Interviewer: How does a small helical protein grip a surface where glutamates crowd around exposed hydrophobic side chains? That is the problem posed by this effector-associated domain-containing protein from Cyanophyceae.

Target: MSAIERLTLIQTLNRLPTAQFNELVMALNPPGGILPSNLAAQGDRTPVLLQWVEGPTGPGLPQLQTLLNLILHPGVQSLDSPSETTSAPAKTTGQSSSRRSFYERQLAQLEEELTAVEGDMETAANESTRMKLEKKAEQLLDKIETLNAKLNEL

Starting minibinder: SPVEMKRNRADFSIWLQDKLYKRFARRGLSGPGARLVRSLYRELRRLAKAFREAPDPDDEALIDRVIAAAARLRPTILRVWRQ

Computed backbone of the complex, before any changes:
Amino acid sequence: MSAIERLTLIQTLNRLPTAQFNELVMALNPPGGILPSNLAAQGDRTPVLLQWVEGPTGPGLPQLQTLLNLILHPGVQSLDSPSETTSAPAKTTGQSSSRRSFYERQLAQLEEELTAVEGDMETAANESTRMKLEKKAEQLLDKIETLNAKLNEL
Amino acid sequence: SPVEMKRNRADFSIWLQDKLYKRFARRGLSGPGARLVRSLYRELRRLAKAFREAPDPDDEALIDRVIAAAARLRPTILRVWRQ
Repeated sequence: MSAIERLTLIQTLNRLPTAQFNELVMALNPPGGILPSNLAAQGDRTPVLLQWVEGPTGPGLPQLQTLLNLILHPGVQSLDSPSETTSAPAKTTGQSSSRRSFYERQLAQLEEELTAVEGDMETAANESTRMKLEKKAEQLLDKIETLNAKLNEL
Repeated sequence: SPVEMKRNRADFSIWLQDKLYKRFARRGLSGPGARLVRSLYRELRRLAKAFREAPDPDDEALIDRVIAAAARLRPTILRVWRQ
């Protein structure tokens, strides 16, 4: 990692709202005694966290960066992002890559439908409409669960 | 009213993320992603309790916090689940 990239990472960690920094620490789950107390300033905890993350028993910087991306950009599910398929693990080739792409497109559509159901609930005028939307949501969740199971089998 | 619509949205969002999380948790995933999801779910549960117990049901700041917490949780679950 370049010195500039490391400095940028330190600045990002120091600028996180306290709640998000604590989410990161809980997710990484460092062994007890590694980090200074929760009462210590976040800027004092960041260097120790990074030292542990990079150390032989730590999770590694790639996992830290993945978690930061999840925390900072929770809604990034870009259908408009490049359709390049190289982000998948190398264990998929040819036909499996096509099947993975198909399932991922179906999941994106189901997620959009869930968002639409939430919007429709906002203006639901009666219990009958609310019950129909809840039933629709449960059906969408079941389909999402099924598709994720299929993706895990690839 | 606009506040009532937001309140209806918040109430449904709590219900929806609870249903989604329970399906996700059945997988028994471990690791930092799963721990992040659990942390976000616990925060939503804390806000949901405050929302149900609020003396003013039209407390818009609390309603907005519920909606925001749910909006973080759902995509995080879905991204971690696909990994």

Designer: Burying hydrophobic surface can strand nearby charges, so shape and charge both matter. Every structure and outcome here comes from a prediction model's assessment of the interface, with nothing measured in a lab. Each candidate is compared with the reference, the best design so far.

Interviewer: What do binder substitutions R9H, L36F and R79M do?

Designer: They make a far poorer predicted binder, with no reliable placement. In the starting design, helix 1's R9 pairs with target E122, helix 2's L36 rests against target L67, L70 and I71, and helix 3's R79 hydrogen-bonds to target N69 and H73. Blame cannot be apportioned.

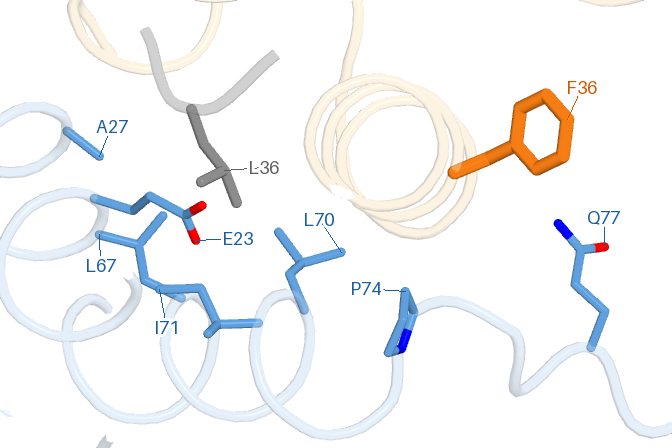
L36F overlaid on the reference pose near target L67, L70 and I71, with the old side chain gray, the new orange and target residues blue. Dashes in these pictures mark polar contacts in a single prediction; a bond that most other predictions lack is treated as absent in the text.

Interviewer: And R9L, K19W and R74A?

Designer: Again a much poorer predicted binder, its pose uncertain. Leucine and alanine cannot replace the salt bridges from R9 to target E122 and from helix 3's R74 to target E118. Stripping positive charge beside this acidic surface may hurt, as may tryptophan's bulk.

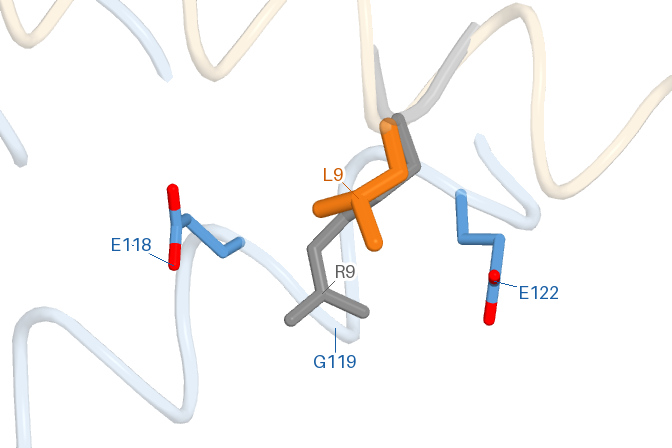
R9L overlaid on the reference pose near target E118 and E122.

Interviewer: How about L20Q, P32V and L36Y?

Designer: Predicted binding is essentially unchanged. Glutamine still meets target L141, valine keeps proline's contacts with target Q63 and L67, and tyrosine covers leucine's hydrophobic patch while reaching target E23. Position 36 evidently has room for a ring.

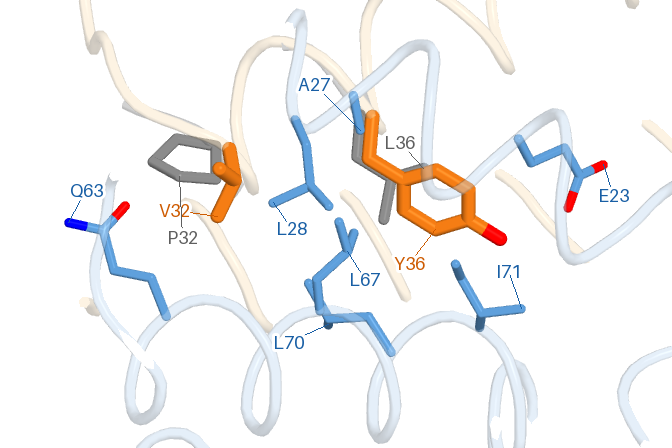
L36Y and P32V near target E23, Q63, L67 and L70.

Interviewer: What of F12I, P75Q and R79K?

Designer: This candidate is a comparable predicted binder. In helix 1, isoleucine keeps target M121 but loses phenylalanine's contacts with V117, E118 and E134. Glutamine and lysine hydrogen-bond to the backbone of the target's H73 to G75 loop, perhaps compensating.

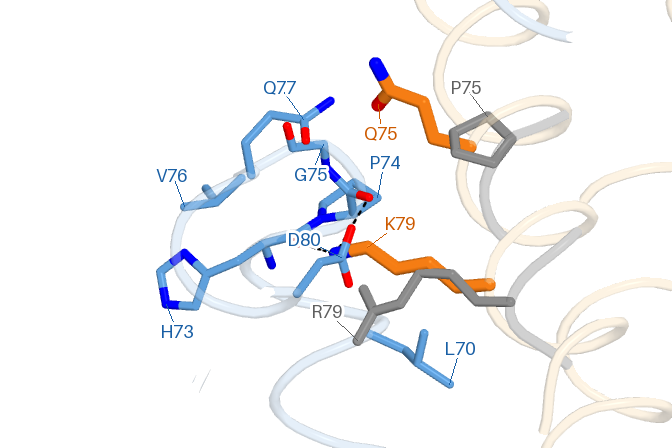
R79K and P75Q beside target H73, P74 and G75.

Interviewer: Suppose we take L16V, L78W and R79Q?

Designer: The prediction stays level. The shorter valine holds target L114 but loses E118 and L141. In helix 3, tryptophan trades leucine's contact with target E111 for I144 and N148, while glutamine bonds to the target's loop backbone without needing a charge.

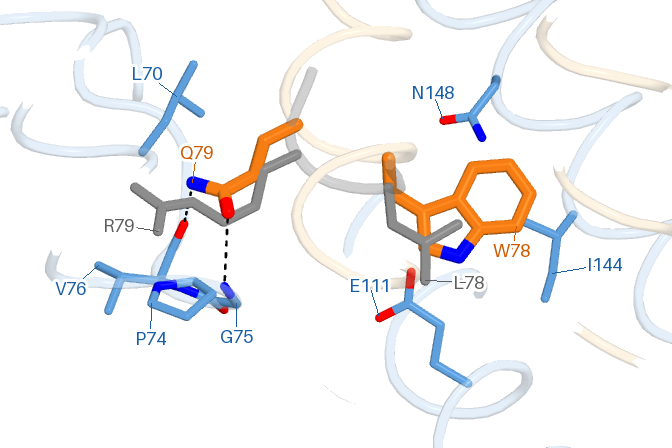
R79Q and L78W with target G75, V76, I144 and N148.

Interviewer: What happens with M5R, F24Y and I67D?

Designer: It is neither a better nor a poorer predicted binder. Arginine in helix 1 lies against target E122 as methionine does, without a salt bridge. Binder positions 24 and 67 make no lasting target contact before or after.

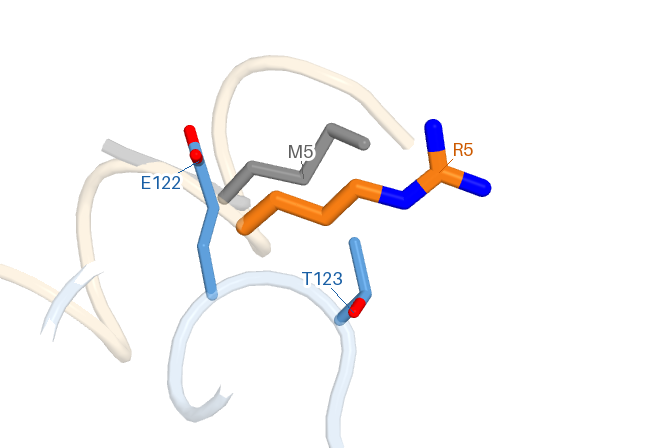
M5R beside target E122 and T123.

Interviewer: And K6N, L20I and P32E?

Designer: Expected binding holds steady. K6 only grazes the target to begin with, and isoleucine preserves the hydrophobic contact with target L141. Glutamate gives up proline's contacts with target Q63 and L67, suggesting that they are dispensable.

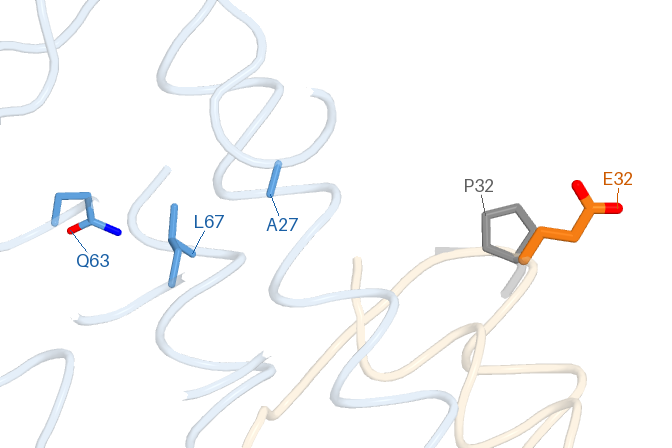
P32E near target A27, Q63 and L67.

Interviewer: Where do S13N, R79F and Q83T land?

Designer: About even with the reference in predicted binding. Asparagine preserves serine's hydrogen bond to target E118, and the terminal threonine sits clear. Phenylalanine replaces R79's hydrogen bonds with nonpolar contacts to target T66, L70 and L79, so either chemistry seems acceptable there.

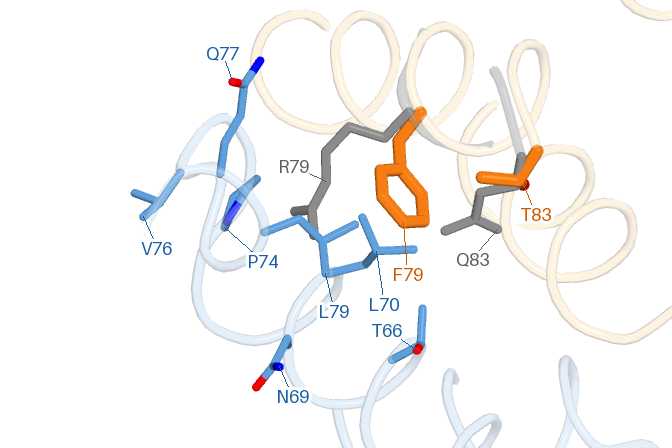
R79F and Q83T near target T66, L70 and L79.

Interviewer: What about K19P, L78M and R82F?

Designer: The result is a far poorer predicted binder that the model cannot place reliably. Phenylalanine cannot make the hydrogen bond from the tail's R82 to target Q77. Proline could also kink helix 1, though neither effect is isolated.

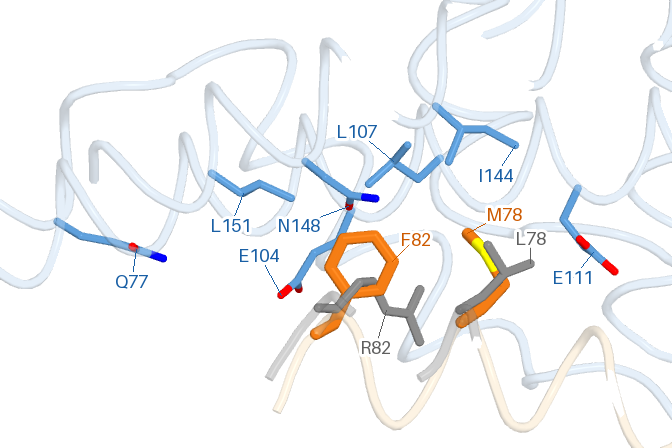
R82F and L78M near target Q77, L107 and E111.

Interviewer: And W15F, R35K and R82P?

Designer: This is a better predicted binder, and all three substitutions enter the reference. Yet each loses contacts: phenylalanine keeps target E134 but drops A137 and E138, lysine loses the hydrogen bond to target A27, and proline retains only target L151. Elsewhere, binder R27 gains a hydrogen bond to target N152. The contacts do not clearly explain the improvement.

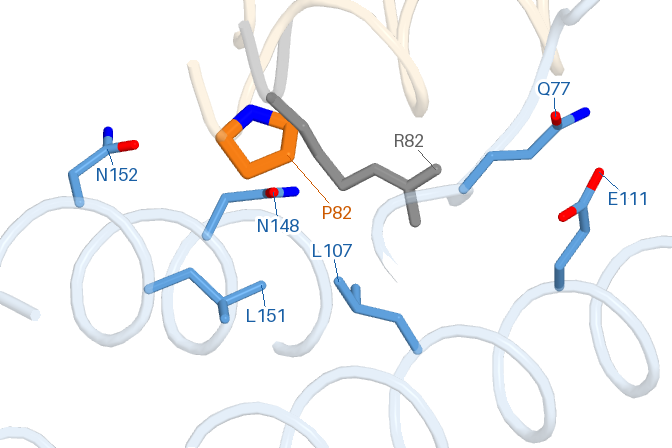
R82P near target Q77, L107 and L151.

Interviewer: From there, what do R9S, R23E and P32R give?

Designer: A much poorer predicted binder, with no trustworthy pose. In the reference, helix 1's R23 forms salt bridges with target E138, D142 and E145. Reversing its charge plausibly causes repulsion, and R9's salt bridges are removed too.

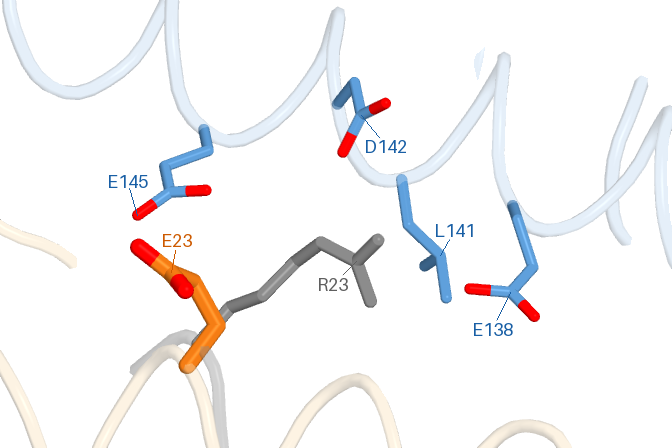
R23E overlaid on the reference pose near target E138, D142 and E145.

Interviewer: How do R9H, L20F and W81Y fare?

Designer: They yield a far poorer predicted binder, again without a dependable placement. Mostly neutral histidine is a weak partner for the target's glutamates, phenylalanine may crowd target L141, and tyrosine offers less surface than helix 3's W81 lays against target I144, E145 and N148. Any could contribute.

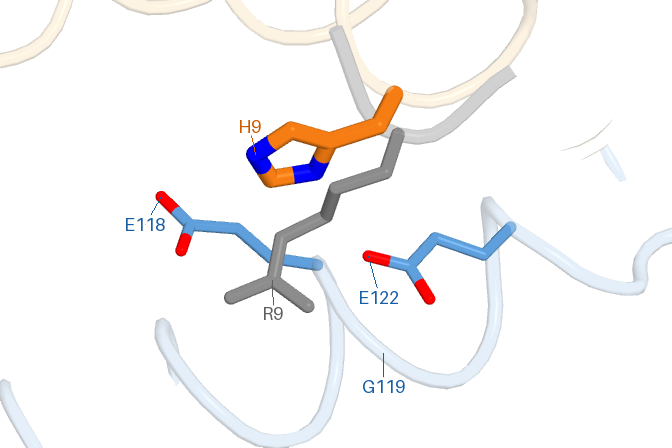
R9H near target E118 and E122.

Interviewer: What about S13A, R79K and P82G?

Designer: Predicted binding hardly moves. Alanine loses the hydrogen bond to target E118, lysine leaves the target's loop, and glycine trades target L151 for a backbone hydrogen bond to N148. The lost contacts appear expendable.

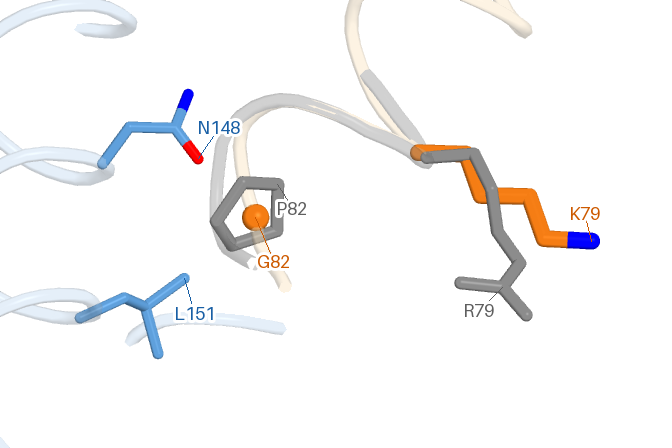
R79K and P82G with target N148 and L151, the old binder overlaid on the new pose.

Interviewer: And N8H, R9S and P32L?

Designer: That candidate is a much poorer predicted binder. Histidine, like asparagine, only brushes the target. Serine loses R9's salt bridges to target E118 and E122, while leucine keeps target Q63 but loses T66 and L67. Binder S13's hydrogen bond also disappears, so the cause may be shared.

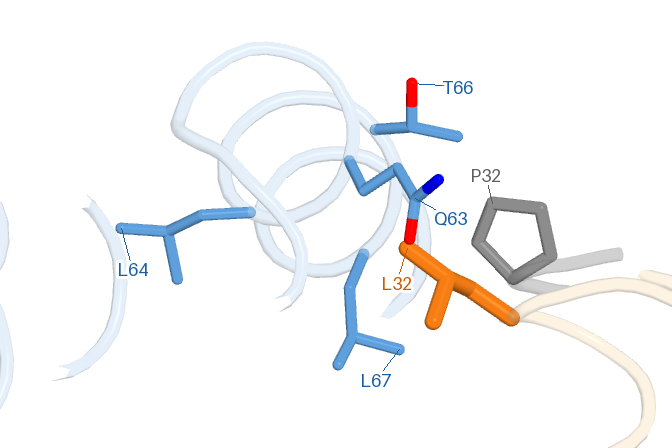
P32L near target Q63, T66 and L67.

Interviewer: What follows from M5R, R74K and L78F?

Designer: A better predicted binder, which becomes the reference with all three. Arginine adds contact with target T123, and lysine preserves the hydrogen bond to target T115 and salt bridge to E118. Phenylalanine extends beyond target E111 to L114 and I144. Covering that hydrophobic patch may help, but no substitution can take sole credit.

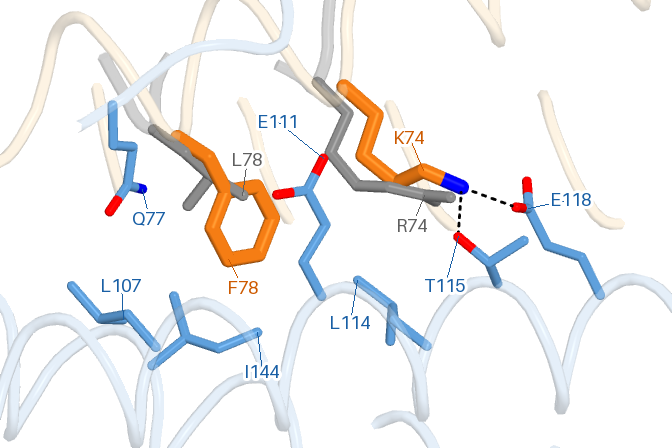
R74K and L78F near target L114, T115, E118 and I144.

Interviewer: And R5M, F12L and F78T?

Designer: Together they make a far poorer predicted binder, with an unresolved pose. Small, polar threonine probably cannot cover target L114 and I144. Leucine also removes the ring beside target V117 and M121, although isoleucine there is tolerated in another candidate.

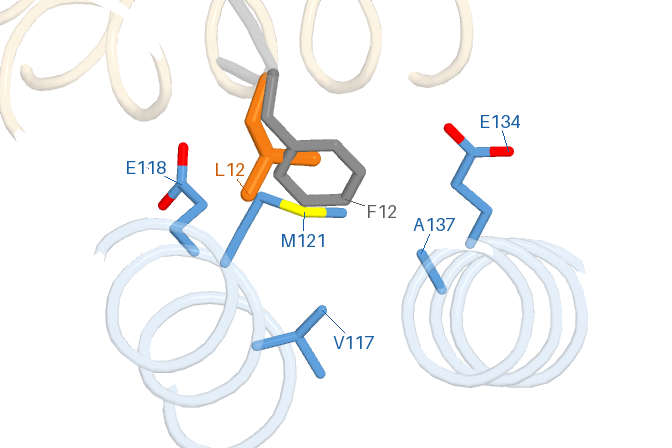
F12L overlaid on the reference pose near target V117, M121 and E134.

Interviewer: What do R9N, F12V and L40Y do?

Designer: They give a similar predicted binder, so the reference stays. Asparagine touches target E122 without a salt bridge, valine retains target E118 and M121, and helix 2's tyrosine meets target E23 as leucine does. Binder N8 gains a hydrogen bond to target E122's backbone and D11 pairs with target R130, possibly compensating. R9 is therefore not indispensable.

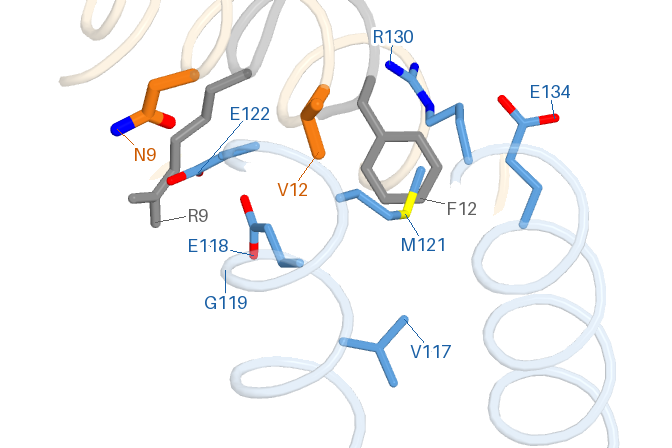
F12V and R9N near target E118, M121 and E122.

Interviewer: Which design comes out best overall?

Designer: The one carrying M5R, W15F, R35K, R74K, L78F and R82P, a better predicted binder than the start, with a confidently modelled interface.

Its sequence: SPVERKRNRADFSIFLQDKLYKRFARRGLSGPGAKLVRSLYRELRRLAKAFREAPDPDDEALIDRVIAAAARLKPTIFRVWPQ

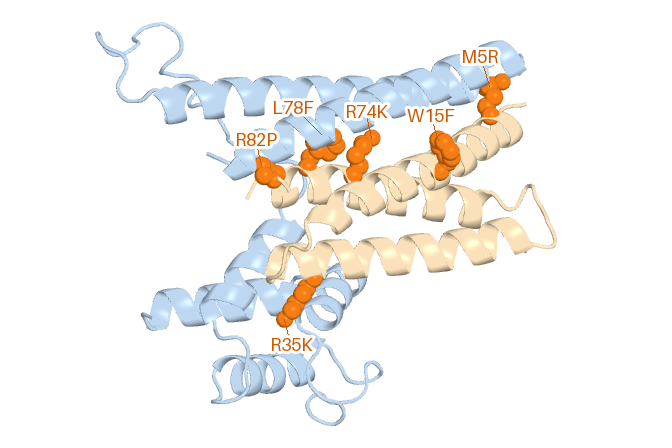
The final complex, target pale blue and binder pale orange, with changed side chains as orange spheres.

Interviewer: So what does this target want from a binder?

Designer: The predictions favor hydrophobic contacts bordered by positive charge. Binder F12, L16, L20, F78 and W81 cover the target face containing L114, V117, M121, L141 and I144, while L36 meets target L70 and I71. Smaller branched residues can serve at 12 and 16, and tyrosine at 36.

Around these, they favor arginine at binder position 23 for target E138, D142 and E145, and a positive residue at 74 for target E118. Arginine at 9 is the safer choice for target E122: histidine, leucine and serine appear only in much poorer predicted binders, though asparagine is tolerated. Binder positions 13 and 79 are permissive.

Avoid an acid at 23, proline within helix 1, and small side chains at 74 or 78. Each warning is an inference, because these substitutions always arrive in combination.